# Substitutions in a minibinder against CymR

The target is the HTH-type transcriptional regulator CymR from Staphylococcaceae.

Target sequence: MKISTRGRYGLYFMLTLAKDYGVKKRSVKSVATERDISDLYLEQIVANLKKDGLVKSTRGAYGGYELNFPPDEITVGQVFSAVEENIMIVDADNHETKNESFLWKRIRDAVNDVLDHTTLHDIVDNDTDDFDGYMFYI

Starting binder: PPPTPQERARNFAERRYGEDAPEEGFLFRRWARENAERLGLDASGLDNALFAGADEARLERLFDQFEAEQ

Predicted complex (target, then binder):
């Protein structure tokens, strides 16, 4: 399974906001600096998150980004959709038989089912027994 | 290049809801996925694939139905 840099950074940004939900807002620059990510690249990702309603921004000196909905209402699947992550499980385009197509479809459906039923809260809450921030990588 | 299905849904929400479009669009997509079978939508992909093949008239009917069920 391959998750692009866009998917990983989008999820990292969302998990960062989920962790601070109800506590503080985060700027793109602060998150980018924390993970040594290009400010410009992360801004493009965050713009898509905002267009899909996952985050909202507040202007001014005390501004920044925060989740637009509680972490238990936002799924990983929604994050990947917003950043247009196209997850490659297997090379489905090269299937030679109906039986092989059937298998790859089932695997793809199972992966998407997990993504659509795993919330940001599930990840943040499950990470409380481990290192904060380090467990956000997929 | 033609807009993706997700871009079309975003543009449609923007025309209907203005400043509320990001939030209403999110709620619309969540509602659509939760009800995909009865709406005739393919819920096997991520949200951005949910409206593949939906033309503007079908999107309009889906938004009308979403509003009616809220």
């Amino acid at each position: 399974m391959k998750i692009s840099t866009r998917g990983r950074y989008g999820l990292y940004f969302m998990l960062t906001l989920a962790k601070d939900y109800g506590v503080k807002k985060r700027s793109v620059k602060s998150v980018a600096t924390e993970r040594d990510i290009s400010d410009l690249y992360l801004e493009q990702i965050v713009a898509n998150l905002k267009k899909d309603g996952l985050v909202k921004s507040t202007r001014g000196a005390y501004g920044g980004y925060e989740l637009n909905f509680p972490p238990d209402e936002i799924t990983v699947g929604q994050v990947f959709s917003a950043v247009e992550e196209n997850i490659m499980i297997v090379d489905a385009d090269n299937h030679e038989t109906k039986n092989e197509s059937f298998l790859w479809k089932r695997i793809r459906d199972a992966v998407n089912d997990v993504l659509d039923h795993t919330t940001l809260h599930d990840i943040v809450d499950n990470d409380t027994d481990d290192f904060d921030g380090y467990m956000f990588y997929i | 290049p033609p807009p993706t299905p997700q871009e079309r849904a975003r543009n449609f929400a923007e025309r209907r809801y203005g400043e509320d479009a990001p939030e209403e669009g999110f709620l619309f997509r969540r509602w659509a996925r939760e009800n995909a079978e009865r709406l005739g939508l393919d819920a096997s992909g991520l949200d951005n694939a949910l409206f593949a093949g939906a033309d503007e008239a079908r999107l309009e009917r889906l938004f009308d139905q979403f509003e009616a069920e809220q």

All structures and binding outcomes here are computed, not measured.

## Round 1

Problem: Is Q6I predicted to strengthen or weaken binding?

Solution: Predicted to weaken it greatly. Gln6, in the binder's first helix, hydrogen-bonds to the backbone of target Ser81. Isoleucine's side chain cannot do this, which may explain why no reliable complex emerges.

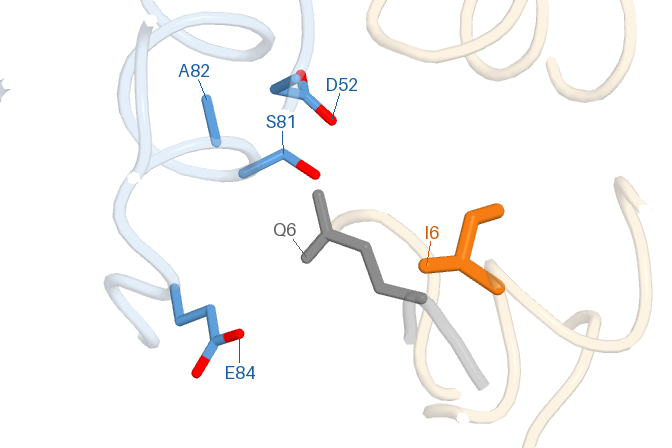
Q6I near target Asp52, Ser81 and Glu84, with the old side chain gray, the new one orange and target residues blue. Each close-up shows one of several predicted models, with close polar atoms joined by dashes; only those that persist from model to model count as bonds in the text.

## Round 2

Problem: What is the expected affinity change for Q6Y with E23R?

Solution: A large predicted decrease. Bulky tyrosine replaces Gln6, while the charge reverses at binder Glu23, a second-helix residue resting against target Phe69. The binding mode becomes uncertain, and either substitution could be responsible.

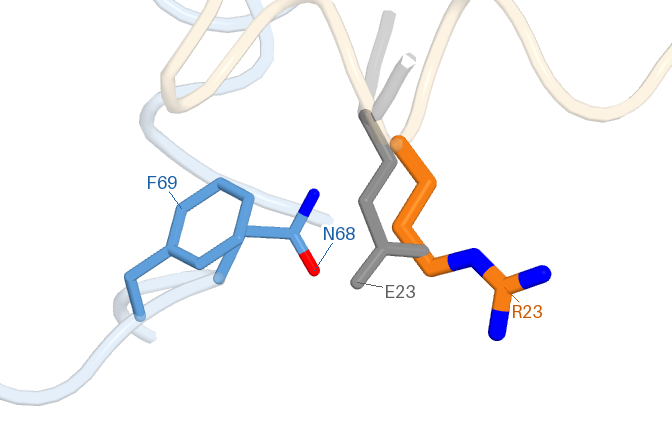
E23R overlaid on the parent pose, beside target Asn68 and Phe69.

## Round 3

Problem: With Q6N and R10H, does the modelled binder hold on any differently?

Solution: Yes, it loses much of its predicted hold and has no dependable placement. Binder Arg10 normally forms salt bridges with target Asp52 and Glu84. Both replacements are shorter, so perhaps they cannot reach their partners.

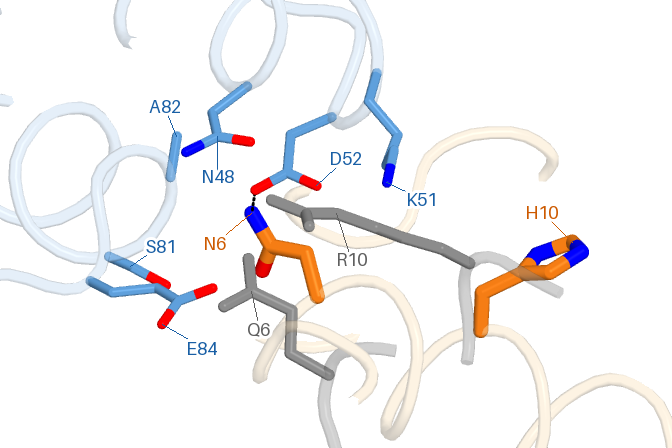
Q6N and R10H near target Asp52, Ser81 and Glu84.

## Round 4

Problem: Is Q6H with D47N predicted to strengthen or weaken binding?

Solution: Predicted to strengthen it greatly. Binder His6 hydrogen-bonds to target Asp52 and packs against Ser81, while binder Arg10 gains a hydrogen bond to target Asn48. In the third helix, Asn47 loses the backbone bond that Asp47 makes to target Ser81. Histidine's polar ring plausibly helps, though the substitutions are not separated. This variant becomes the parent sequence.

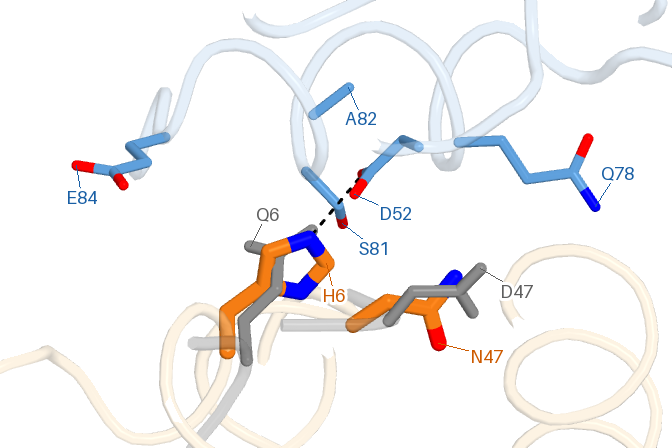
Q6H and D47N near target Asp52, Gln78 and Ser81.

## Round 5

Problem: What is the expected affinity change for E7A with L46I?

Solution: A large predicted decrease, with no trustworthy pose. Binder Glu7 lies near the like-charged target Glu84, so removing it might seem helpful. Binder Leu46, in a loop, only grazes the target. These contacts do not explain the loss.

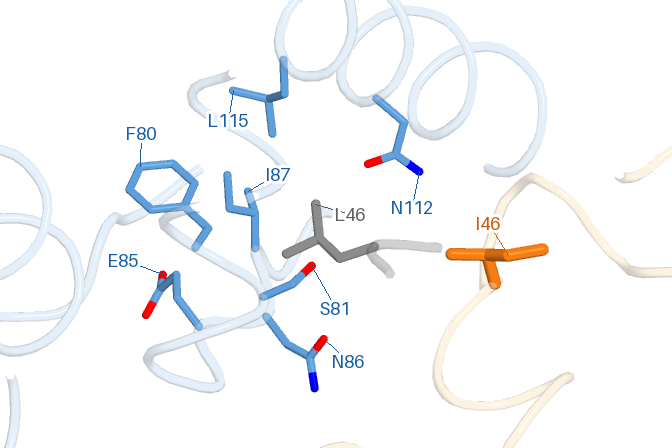
L46I overlaid on the parent pose, near target Asn86, Ile87 and Leu115.

## Round 6

Problem: With G25W, does the modelled binder hold on any differently?

Solution: Not really; predicted binding is about the same. Binder Gly25, in the second helix, has no stable contact, whereas tryptophan packs against and hydrogen-bonds to target Asp52. Binder His6 and Arg10 lose contacts with target Ser81 and Asn48, respectively, possibly offsetting this. The parent sequence stays.

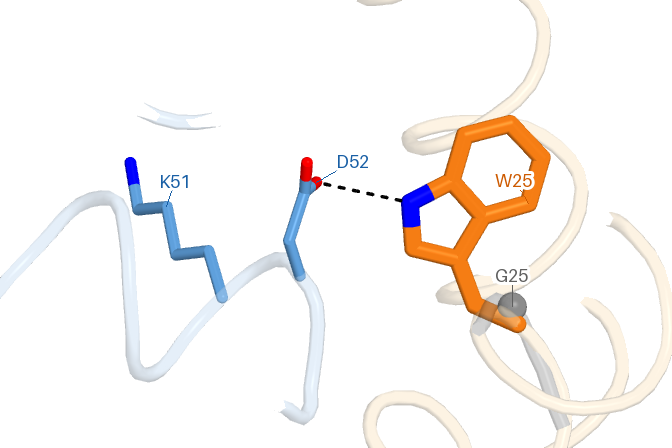
G25W beside target Lys51 and Asp52.

## Round 7

Problem: Is F26Y with N47Y predicted to strengthen or weaken binding?

Solution: Predicted to weaken it greatly. Binder Tyr26 keeps phenylalanine's packing against target Leu54, Phe69 and Gln78, adding hydrogen bonds to Gln78 and the Glu73 backbone. Binder Tyr47 spreads across target Gly77, Gln78, Ser81 and Asp116. Yet binder His6 and Arg10 lose contacts, suggesting that the added bulk shifts the first helix.

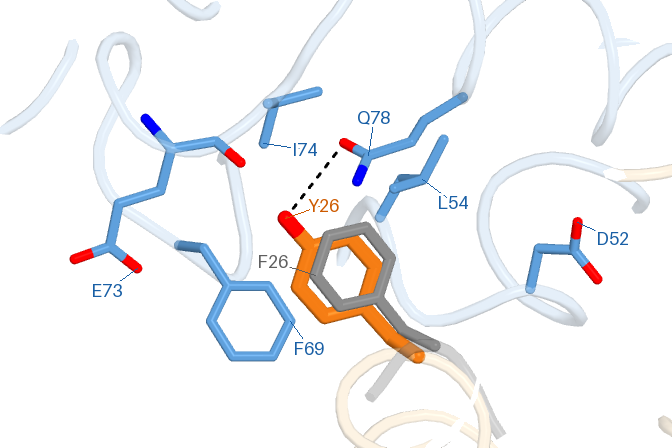
F26Y among target Leu54, Phe69, Glu73 and Gln78.

## Round 8

Problem: What is the expected affinity change for A54V?

Solution: A predicted increase. Neither alanine nor valine at this binder loop position keeps contact with the target, but binder Thr4 now packs against target Glu84. The effect is presumably indirect, perhaps through loop shape. Val54 joins the parent sequence.

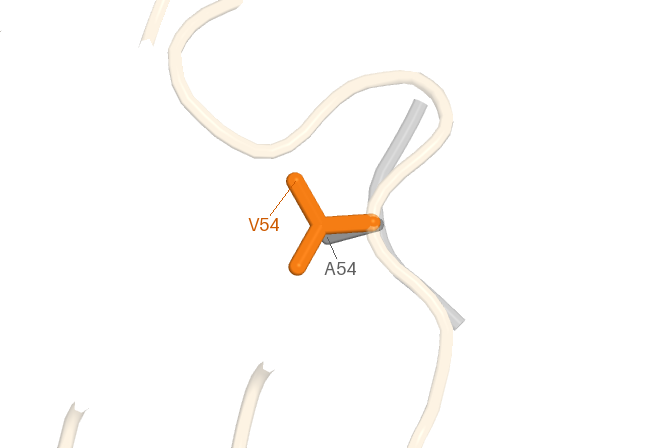
A54V, with no target residue close enough to draw.

## Round 9

Problem: With L59F, does the modelled binder hold on any differently?

Solution: Not really; predicted binding is much as before. This fourth-helix position stays off the interface. Elsewhere, binder Leu46 gains packing against target Gly77 and Phe80, while binder Gly45 loses a backbone bond to target Asn112. The substitution is not kept.

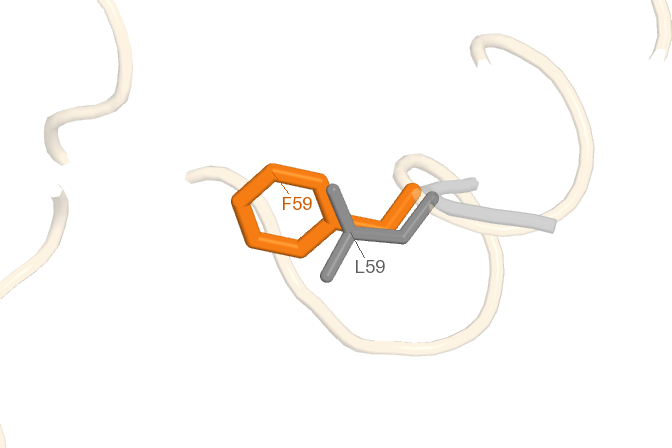
L59F, with no target residue close enough to draw.

## Round 10

Problem: Is A43F with N48E predicted to strengthen or weaken binding?

Solution: Predicted to weaken it. Binder Ala43 brushes target Asn112, and binder Asn48 packs against target Ser81. Neither replacement keeps a lasting contact, and binder Gly45 loses its bond to target Asn112. Extra bulk or negative charge may unsettle this stretch.

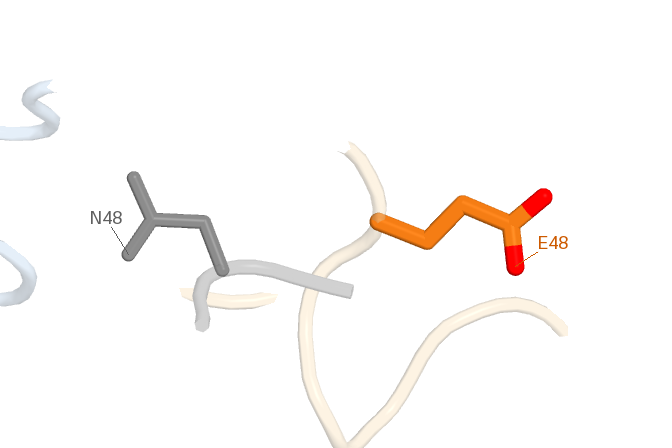
N48E, with the old binder overlaid on the new pose and no target residue close enough to draw.

## Round 11

Problem: What is the expected affinity change for H6F with P22D?

Solution: A large predicted decrease, leaving the pose unresolved. Phenylalanine cannot reproduce the hydrogen bond from binder His6 to target Asp52. Replacing binder Pro22, in the second helix, also puts an acid near that aspartate. Either could hurt.

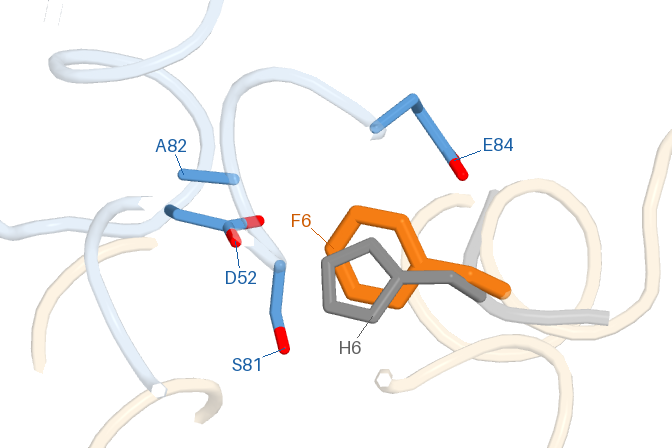
H6F overlaid on the parent pose, near target Asp52, Ser81 and Glu84.

## Round 12

Problem: With R10Y, does the modelled binder hold on any differently?

Solution: Yes, its predicted hold is much weaker. Binder Arg10 forms a salt bridge with target Asp52 and hydrogen bonds with target Asn48 and the Ala82 backbone. Tyrosine retains only the packing against target Lys51. This lone substitution suggests that arginine's charge and multiple hydrogen-bond donors matter.

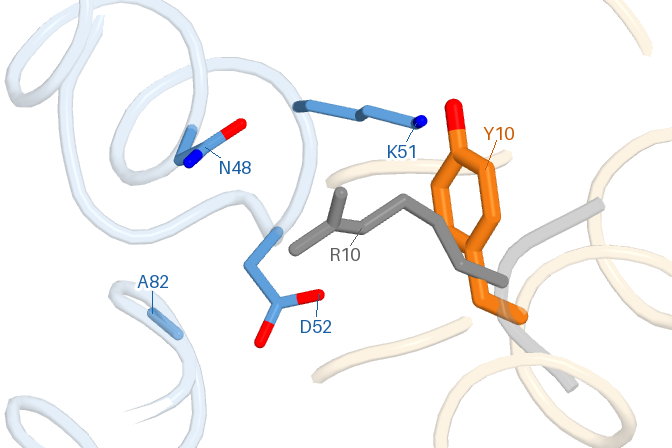
R10Y among target Asn48, Lys51, Asp52 and Ala82.

## Round 13

Problem: Is E23P with L46H predicted to strengthen or weaken binding?

Solution: Predicted to weaken it greatly. Binder Glu23 hydrogen-bonds to target Asn68 and packs against Phe69; proline, which can also distort helices, scarcely reaches Phe69. Binder His46 gives up leucine's packing against target Asn86. Both sites lose contact, so neither can be singled out.

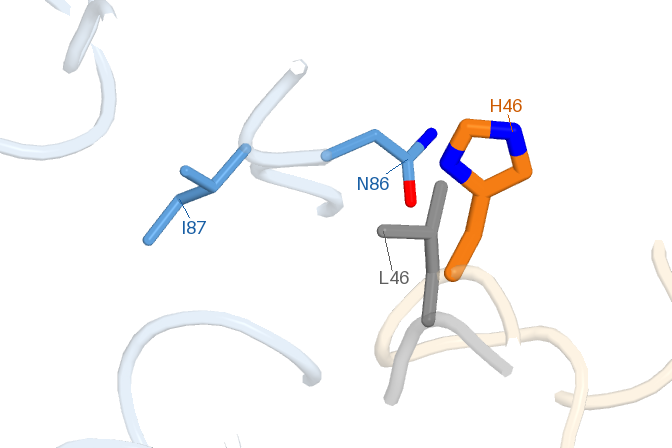
L46H near target Asn86 and Ile87.

## Round 14

Problem: What is the expected affinity change for H6R with N47D?

Solution: A large predicted decrease. Binder Arg6 forms salt bridges with target Asp52 and Glu84, but binder Thr4 loses target Glu84 and binder Arg10 loses its bond to target Asn48. Binder Asp47 also lacks asparagine's contacts with target Gly77. The long arginine may displace its neighbours.

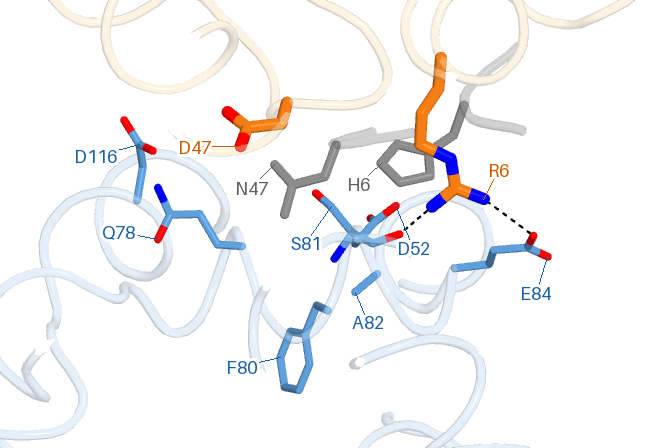
H6R and N47D near target Asp52, Ser81 and Glu84.

## Round 15

Problem: With E24Q and N47D, does the modelled binder hold on any differently?

Solution: Yes, it is predicted to hold on better. Binder Asp47 trades target Gly77 for packing and a backbone bond with Ser81, and binder His6 gains contacts with target Ala82 and Glu84. Binder position 24, in the second helix, has no regular contact before or after. Credit cannot be divided, but Asp47 appears acceptable, pointing to Arg6 as the likelier problem in round 14. Both substitutions enter the parent sequence.

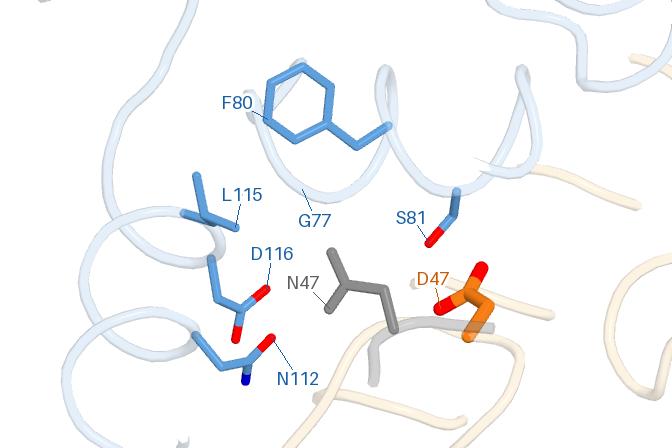
N47D near target Gly77, Phe80 and Ser81.

## Round 16

Problem: Is E7N with R29H predicted to strengthen or weaken binding?

Solution: Predicted to weaken it greatly. Binder Asn7 replaces a like-charge approach to target Glu84 with a hydrogen bond. However, binder Arg29, in the second helix, packs against target Asp52 and forms a salt bridge and hydrogen bond there, all lost with histidine. That seems the likelier cause, though it is not isolated.

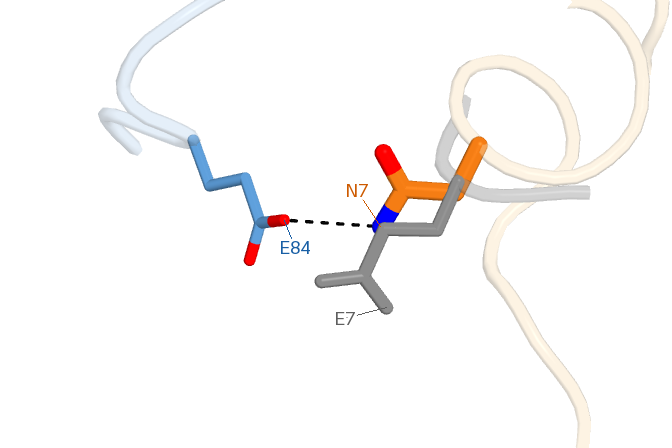
E7N beside target Glu84.

## Round 17

Problem: What is the expected affinity change for H6Q with L27V?

Solution: A predicted decrease. Binder Gln6 still hydrogen-bonds to target Asp52 and Ser81 but lacks histidine's contacts with Ala82 and Glu84. Binder Val27, like leucine, packs against target Phe69. The contacts implicate position 6, although the smaller valine may contribute.

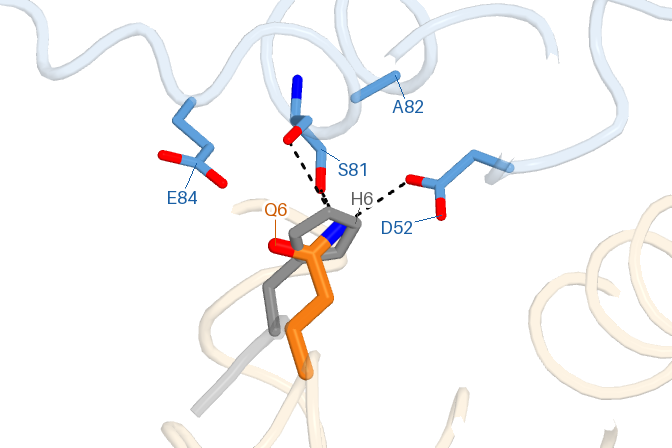
H6Q among target Asp52, Ser81, Ala82 and Glu84.

## What the predictions favor

The best design comes from round 15. It carries Q6H, E24Q and A54V, with Asp47 restored, and its confidently modelled complex is predicted to bind far better than the start.

Final binder: PPPTPHERARNFAERRYGEDAPEQGFLFRRWARENAERLGLDASGLDNALFAGVDEARLERLFDQFEAEQ

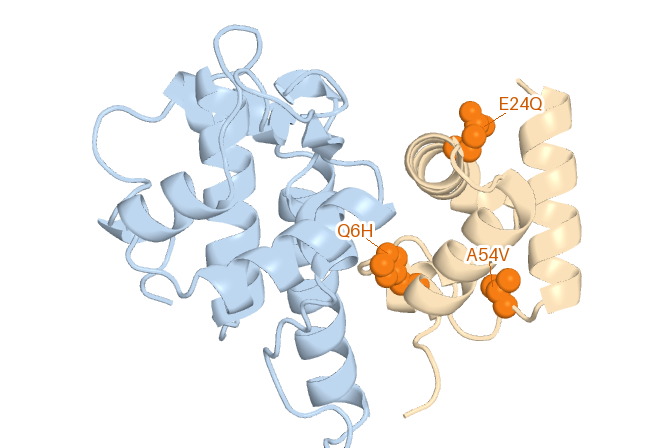
The final complex, with the target pale blue, the binder pale orange and side chains differing from the start as orange spheres.

The predictions favor a polar network around target Asp52, Ser81, Ala82 and Glu84. Binder position 6 does best with histidine, which both packs and hydrogen-bonds. Position 10 favors arginine, and position 29 probably does too, each pairing with target Asp52.

Binder Phe26 and Leu27 provide hydrophobic packing against target Phe69, with Phe26 also covering Leu54 and Gln78. Binder Arg30 and Arg33 pair with target Glu73 and Asp116, though neither is varied. The best design also has small polar residues at 47 and 48, leucine at 46 and, off the interface, valine at 54.

The predictions argue against isoleucine at binder position 6 and tyrosine at 10. Less certainly, because they come in pairs, they disfavor phenylalanine, tyrosine, asparagine or arginine at 6, replacing Glu7 or Glu23, and extra bulk at 26, 43 or 47. Above all, avoid buying new contacts at the expense of the network around His6 and Arg10.